User: The target is a DUF6993 domain-containing protein from Microbacteriaceae: MRSSRLFAPVALVAALALAGCSSEEAQPPAETTAAAEPTQAAPAAFVPGGTASDNKPIFDETNLQTIATNGSASSVEFVDALSGIGFDKAAMEVTFDRTNVDLEADYIIVSVKIGEECLVGQRGPRGYTSDIVAPVSTGKCLIGLTQPITW

The starting minibinder is: QDLEEFLEENFEKLEKKYGTEVFEKLAEEFEEEMEKHIEKNDDRHALEFYLTQLEATLQNFARR

Predicted complex (target, then binder):
């Protein structure tokens, strides 16, 4: 029964009355946004000639920005955002953003091959995730069907 | 621990969810590459990522 005692000392804070400023309420329990941002130094930047690891911060930041701008962002939007930062479209792969019955796909996965490493990012129903993985035996980063990048 | 068992369980779930016909059409390449990954590296996180790619592919061929 200890939980009921947690309030006693805090009641003095009266800070509750400052609802206006408790905007800081907020509450970070949400999380993923905080987890998505590096807690480190300056904003991430594209590293020309860098490794997948060097470029993972900007790859993730770019994909997260794409999602923040449009929660239903298309495969084209992911590719264009990454290309606009400096990633090479010829090294990219992306899954389709529509199902074969023309419904929005729940998952979009985009990759950039850098040397013998693959930067892979996924927007899915539970949020964004990413990793660096080895290429598959064909030399590509994604398995299965991908949308041709023709633009 | 049991990356092969983990993989098999997830494949069974996806096959049941999307139907045997669609699963068999699309999953063979994924199975082959994931087994190679287990032989080269025991990283369960990468296998989870490939399973997500498989589900994305299956979903694109599903009605929903």
């Amino acid at each position: 029964m200890r939980s009921s005692r947690l309030f006693a000392p805090v009641a003095l804070v009266a800070a509750l009355a400052l609802a206006g400023c408790s905007s800081e309420e907020a509450q970070p329990p949400a999380e993923t946004t905080a987890a998505a941002e590096p807690t480190q130094a300056a904003p991430a930047a594209f590293v020309p000639g860098g490794t997948a690891s060097d470029n993972k911060p900007i790859f993730d930041e770019t994909n997260l920005q794409t999602i923040a701008t449009n929660g239903s962002a298309s495969s084209v939007e992911f590719v264009d955002a990454l290309s606009g930062i400096g990633f090479d479209k010829a090294a990219m792969e992306v899954t389709f953003d529509r199902t074969n019955v023309d419904l929005e796909a729940d998952y979009i996965i985009v990759s950039v091959k850098i040397g013998e490493e693959c930067l892979v990012g996924q927007r899915g129903p539970r949020g964004y995730t990413s990793d660096i993985v080895a290429p598959v035996s064909t030399g590509k980063c994604l398995i299965g069907l991908t949308q041709p990048i023709t633009w | 621990q049991d990356l092969e068992e983990f993989l098999e369980e997830n494949f069974e779930k996806l096959e049941k969810k999307y139907g045997t016909e669609v699963f068999e059409k699309l999953a063979e390449e994924f199975e082959e590459e994931m087994e190679k990954h287990i032989e080269k590296n025991d990283d369960r996180h990468a296998l989870e990522f490939y399973l997500t790619q498989l589900e994305a592919t299956l979903q694109n061929f599903a009605r929903r």

How does it sit?

Model: The binder has 64 residues, so every higher number here belongs to the target. Its second helix lies against Val136, Ser137 and Ile143, while its third runs from Asp131 past Tyr107 to Asn100. All structures, gains, losses and ties here are computed estimates, not measurements. Each candidate modifies the parent sequence, the best so far, and replaces it only if predicted to be better.

User: What about tyrosine in place of Phe30, alanine in place of Thr57 and tyrosine in place of Phe61?

Model: Phe30 touches Ile143 and Gly144, Phe61 touches Leu145, and Thr57 grazes Ile143 and Leu145. Predicted stability is essentially unchanged. Tyr30 hydrogen-bonds to Ile143's backbone, perhaps offsetting lost contacts with Leu145 and Asn100.

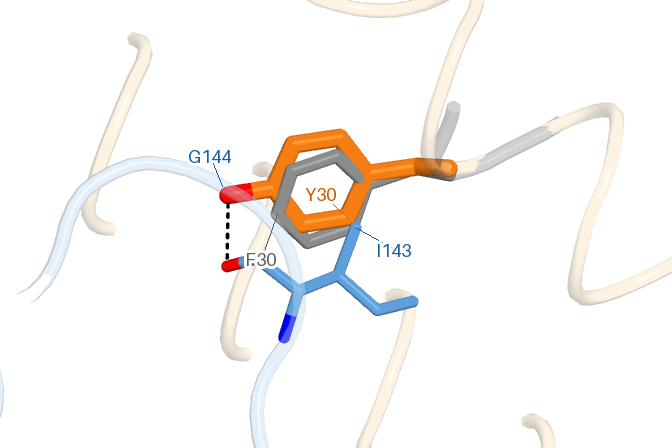
Tyrosine (orange) in place of Phe30 (gray), with target Ile143 and Gly144 (blue). The close-ups each come from a single predicted structure, whose polar contacts are dashed; the text counts only contacts that most of the models share.

User: Isoleucine in place of Asn60?

Model: Asn60 shares a backbone hydrogen bond with Asn100. The substitution is predicted to stabilize the complex greatly and joins the parent sequence. Ile60 keeps that bond and packs against Phe96 and Thr99, suggesting this patch suits an aliphatic side chain. The binder shifts, bringing His37 against Ala134 and Val136.

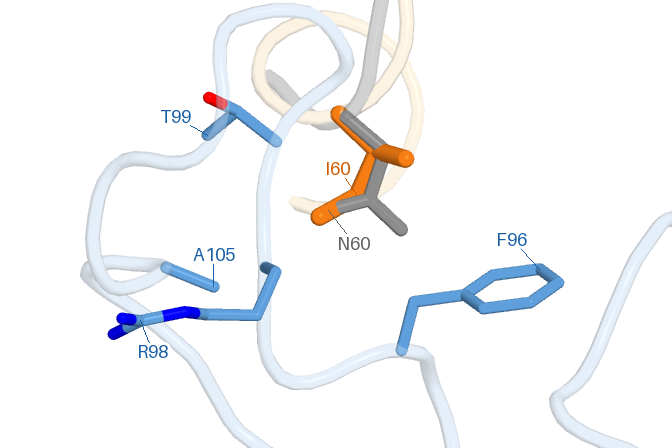
Isoleucine in place of Asn60 near target Phe96 and Thr99, with the old binder overlaid on the new pose.

User: Asparagine in place of Gln59, with tyrosine in place of Phe61?

Model: Gln59 touches Thr99 and hydrogen-bonds to Asp106; Phe61 meets Leu145. The pair is predicted to destabilize the complex. The Asp106 and Leu145 contacts survive, but the shifted binder loses Gln59's contact with Thr99 and the His37 contacts, possibly explaining the decline.

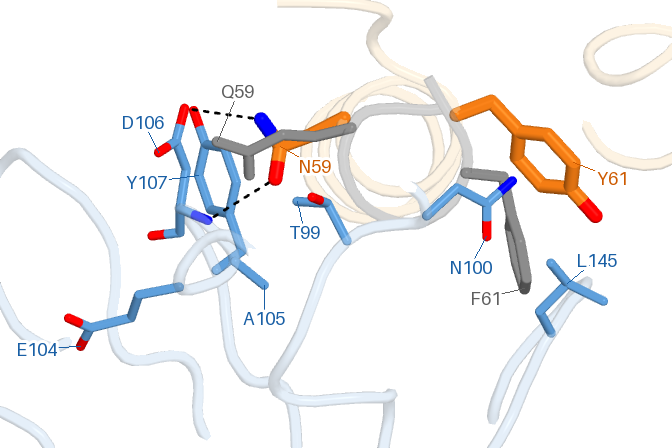
Asparagine in place of Gln59 and tyrosine in place of Phe61, near target Asp106 and Leu145.

User: Glutamine in place of Glu4, with methionine in place of Glu55?

Model: Glu4 has no lasting contact, while Glu55 rests on Tyr107. Strong destabilization is predicted. No reliable pose emerges, so blaming the interface position, 55, is only an inference.

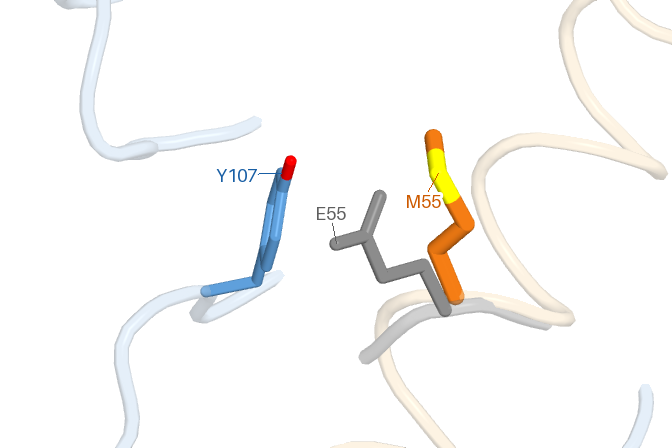
Methionine in place of Glu55, near target Tyr107.

User: Lysine in place of His45, isoleucine in place of Phe49 and tyrosine in place of Phe61?

Model: His45 hydrogen-bonds to Asp131, Phe49 covers Val120 and Gln122, and Phe61 meets Leu145. Together the substitutions are predicted to destabilize the complex. Lys45 touches Asp131 without the bond, and Ile49 misses Val120; either loss could contribute.

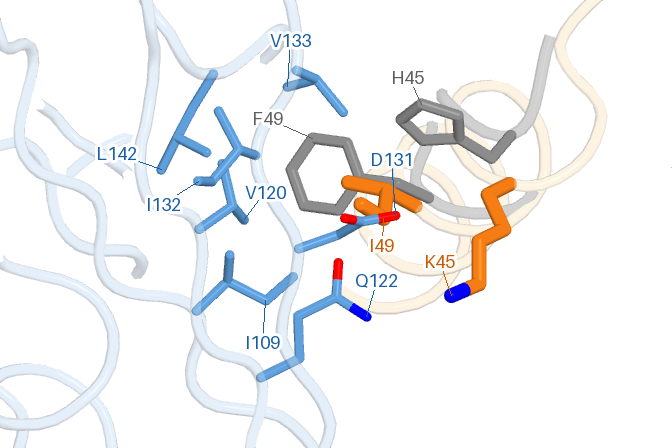
Isoleucine in place of Phe49 and lysine in place of His45, near target Val120 and Asp131.

User: Tyrosine in place of Phe61 alone?

Model: Phe61 lies against Leu145. Adding the hydroxyl is predicted to destabilize the complex. Tyr61 still meets Leu145, so local contacts offer no explanation, although distant His37 and His45 lose hydrogen bonds.

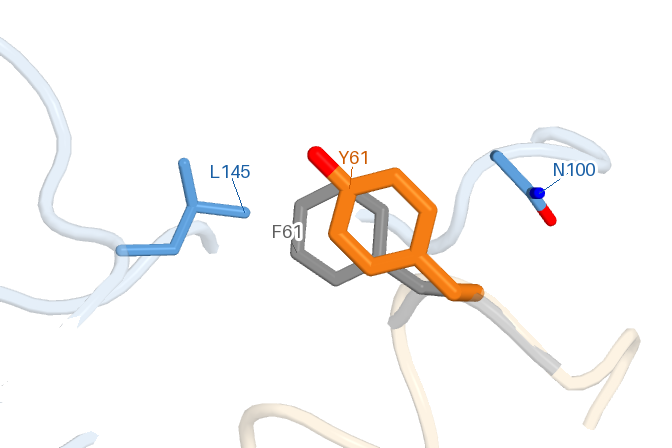
Tyrosine in place of Phe61 near target Asn100 and Leu145, with the old binder overlaid on the new pose.

User: Threonine in place of Ala46, with tryptophan in place of Glu55?

Model: Ala46 touches Val133, and Glu55 touches Tyr107. This candidate is predicted to destabilize the complex severely. Its placement is uncertain; either larger side chain might crowd the interface.

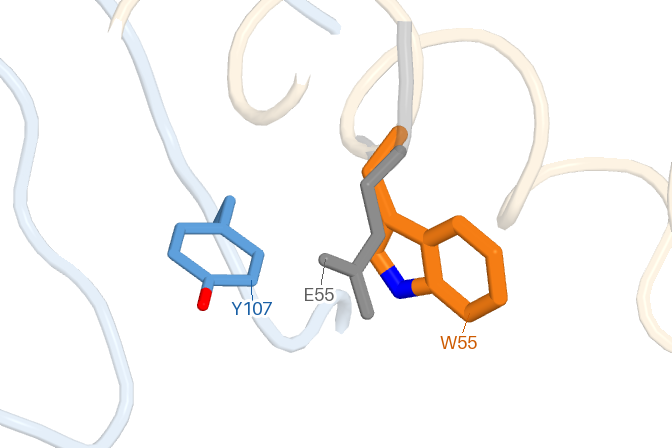
Tryptophan in place of Glu55, near target Tyr107.

User: Phenylalanine in place of Leu3, serine in place of Glu28 and tryptophan in place of Tyr50?

Model: Only Tyr50 steadily touches the target, at Val136 and Ile143. The prediction is roughly a tie, so the parent sequence stays. None of the new residues makes lasting contact, suggesting Tyr50's packing is dispensable here.

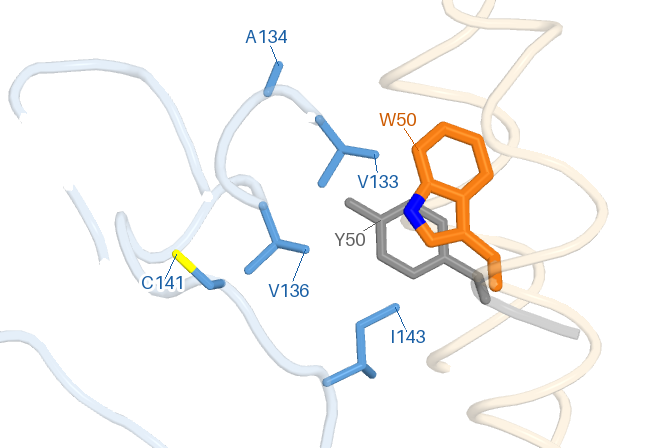
Tryptophan in place of Tyr50, near target Val136 and Ile143.

User: Valine in place of Phe30, tryptophan in place of His45 and isoleucine in place of Tyr50?

Model: Phe30 meets Ile143, His45 meets Asp131 and Val133, and Tyr50 meets Val136 and Ile143. The predicted destabilization is large. Trp45 keeps Asp131 but loses Val133, and Ile50 loses Val136, so poorer hydrophobic coverage may be responsible.

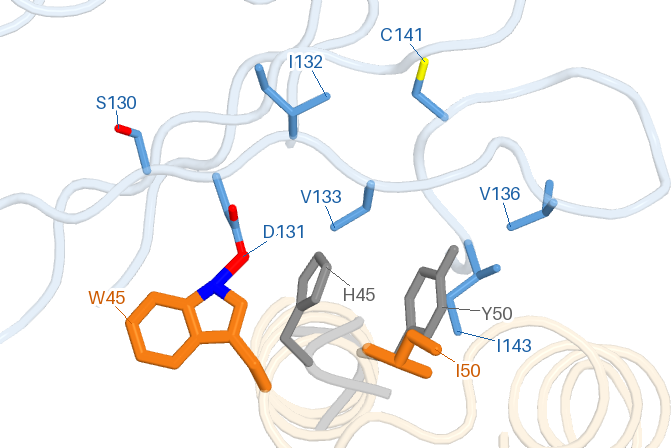
Tryptophan in place of His45 and isoleucine in place of Tyr50, near target Asp131, Val133 and Val136.

User: Tyrosine in place of Phe30 alone?

Model: Phe30 rests against Ile143. The substitution is predicted to destabilize the complex. Tyr30 gains a hydrogen bond to Ile143's backbone, but the binder shifts and His37 and His45 lose theirs, apparently a poor trade.

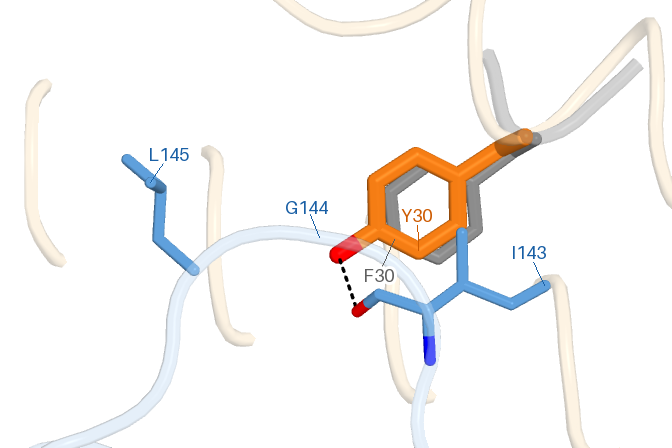
Tyrosine in place of Phe30, near target Ile143 and Gly144.

User: Asparagine in place of Gln53, serine in place of Ala56 and leucine in place of Ile60?

Model: Gln53 contacts Ile109, Leu142 and Ile143; Ala56 contacts Tyr107; Ile60 contacts Phe96, Thr99 and Asn100. Predicted to stabilize the complex, this candidate becomes the parent sequence. Asn53 keeps a bond to Ile143's backbone, and Ser56 stays on Tyr107. In the shifted pose, Leu60 bridges Phe96 and Leu145 and its backbone gains another bond to Asn100. That may help, though no substitution is isolated.

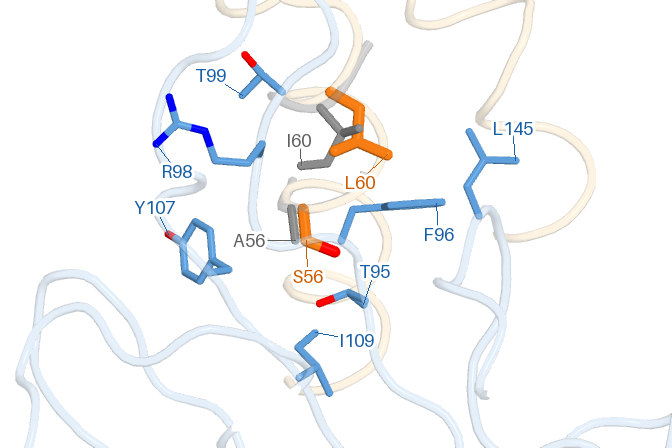
Leucine in place of Ile60 and serine in place of Ala56, near target Phe96, Tyr107 and Leu145.

User: Leucine in place of Phe30, with asparagine in place of Ser56?

Model: Phe30 covers Ile143 and Gly144, and Ser56 touches Tyr107. The pair is predicted to destabilize the complex sharply. Leu30 keeps both contacts, while Asn56 reaches Thr95 and bonds to Tyr107's backbone. Glu29 and Glu33 lose packing, hinting that the second helix sits less well.

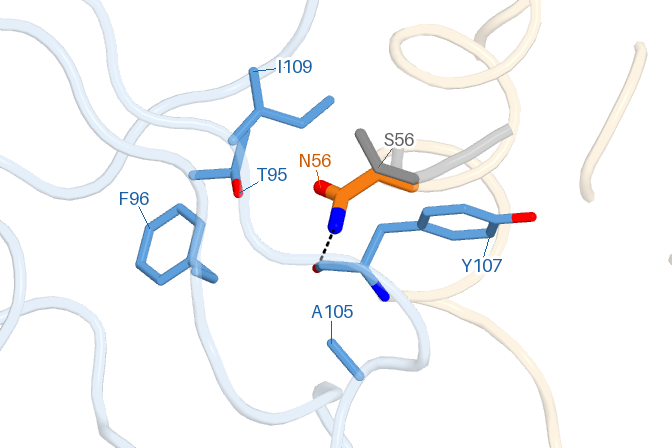
Asparagine in place of Ser56, near target Thr95 and Tyr107.

User: Phenylalanine in place of Leu60, with leucine in place of Arg63?

Model: Leu60 contacts Phe96, Asn100 and Leu145; Arg63 brushes Val101. Destabilization is predicted. Phe60 adds Thr99 but loses one bond to Asn100, and Leu63 finds no steady partner. The ring may be too bulky, or the arginine may matter.

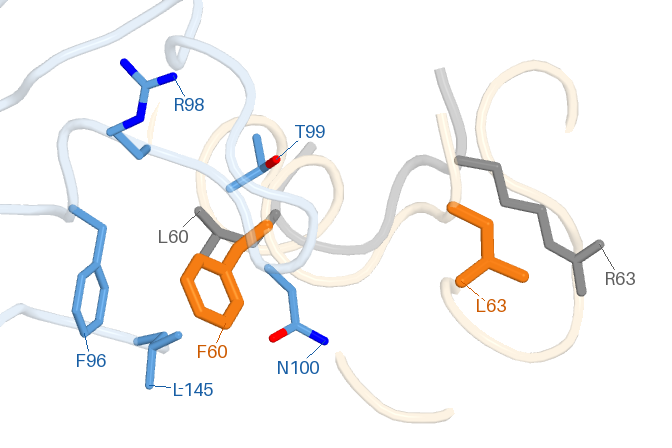
Phenylalanine in place of Leu60 and leucine in place of Arg63, near target Phe96 and Asn100.

User: Asparagine in place of both Thr57 and Gln59?

Model: Thr57 skims Ile143 through Leu145, while Gln59 contacts Thr99 and Asp106. These substitutions are predicted to stabilize the complex, and both carry forward. Asn59 retains the Asp106 bonds. Asn57 settles against Gly144 and hydrogen-bonds to Leu145's backbone, a plausible source of the gain, since amides pair well with exposed backbone.

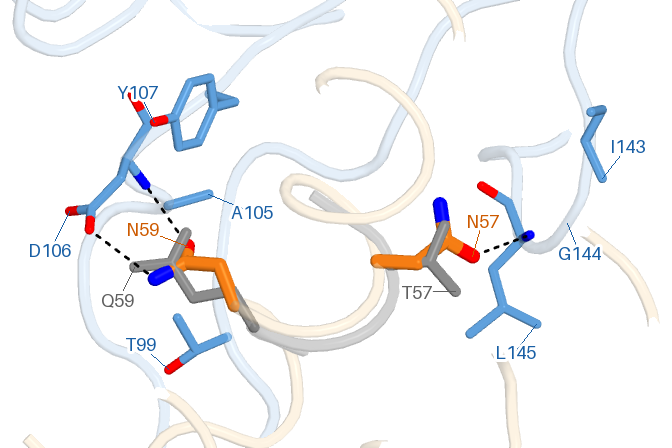
Asparagine in place of Thr57 and Gln59, near target Asp106, Gly144 and Leu145.

User: Methionine in place of His37, with tyrosine in place of Phe61?

Model: His37 touches Ala134, and Phe61 touches Leu145. The pair is predicted to stabilize the complex and is kept. Both new residues only graze the target, but hydrogen bonds return between Lys36 and Ser137 and between Tyr50 and Cys141. The benefit may be indirect and depend on context, since Tyr61 alone is unfavorable in an earlier parent sequence.

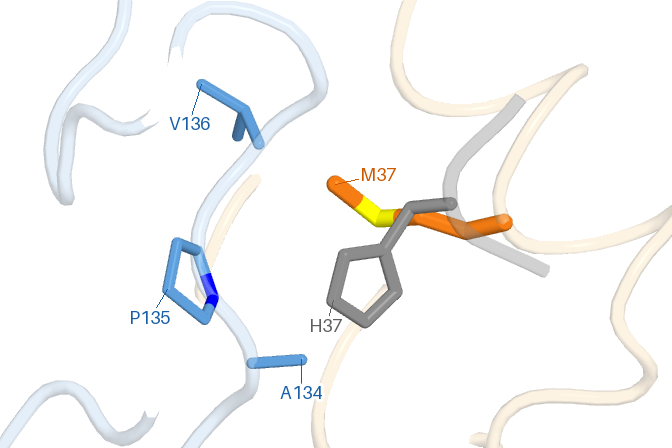
Methionine in place of His37, near target Ala134 and Val136.

User: Glutamate in place of Tyr50?

Model: Tyr50 covers Val133, Val136 and Ile143 and bonds to Cys141's backbone. Glutamate is predicted to destabilize the complex greatly. It contacts Leu142 and bonds to Ile143's backbone, but probably pays heavily for putting a charge among hydrophobic residues. Binder Asp43 also approaches the like-charged Asp131.

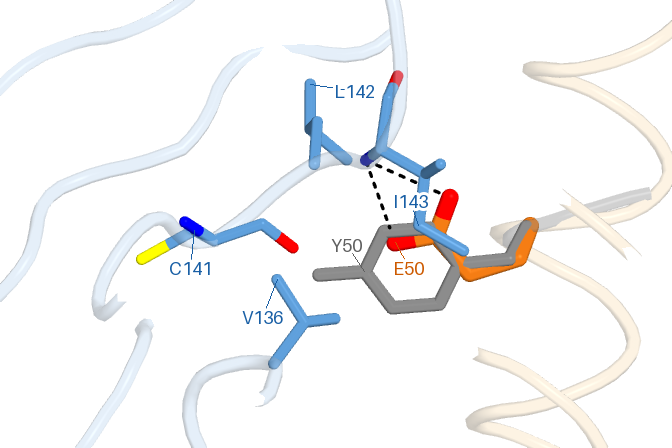
Glutamate in place of Tyr50 near target Val136 and Ile143, with the old binder overlaid on the new pose.

User: Which design comes out best?

Model: The candidate that adds Met37 and Tyr61, predicted to form a far more stable complex than the starting design: QDLEEFLEENFEKLEKKYGTEVFEKLAEEFEEEMEKMIEKNDDRHALEFYLTNLESNLNLYARR

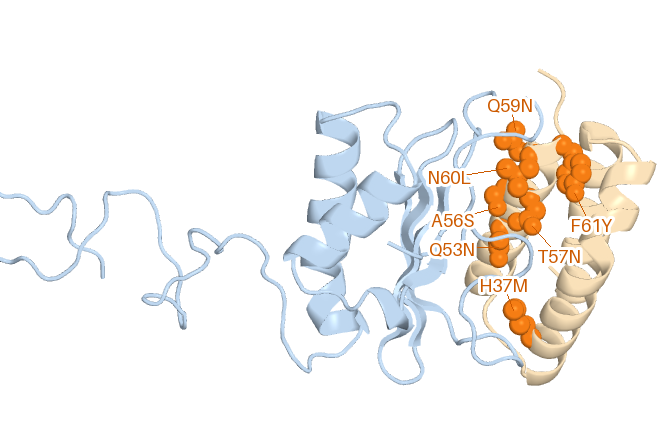
The final complex, with the target pale blue, the binder pale orange and the substituted side chains as orange spheres.

User: What does this target want from a binder?

Model: Most clearly, the predictions favor leucine or isoleucine at binder position 60, against target Phe96. They also favor aromatic residues at 30, 49 and 50 over the hydrophobic surface around Val120, Val133 and Ile143. Asparagines at 53, 57 and 59 bond to target backbone, and a small residue at 56 fits against Tyr107, though these preferences come from combined substitutions. Glu33, His45 and Glu55 supply polar partners for Ser137, Asp131 and Tyr107.

The predictions disfavor glutamate at 50 and tyrosine at 30 and, less certainly, hydrophobic replacements at 55 or extra bulk at 56 and 60.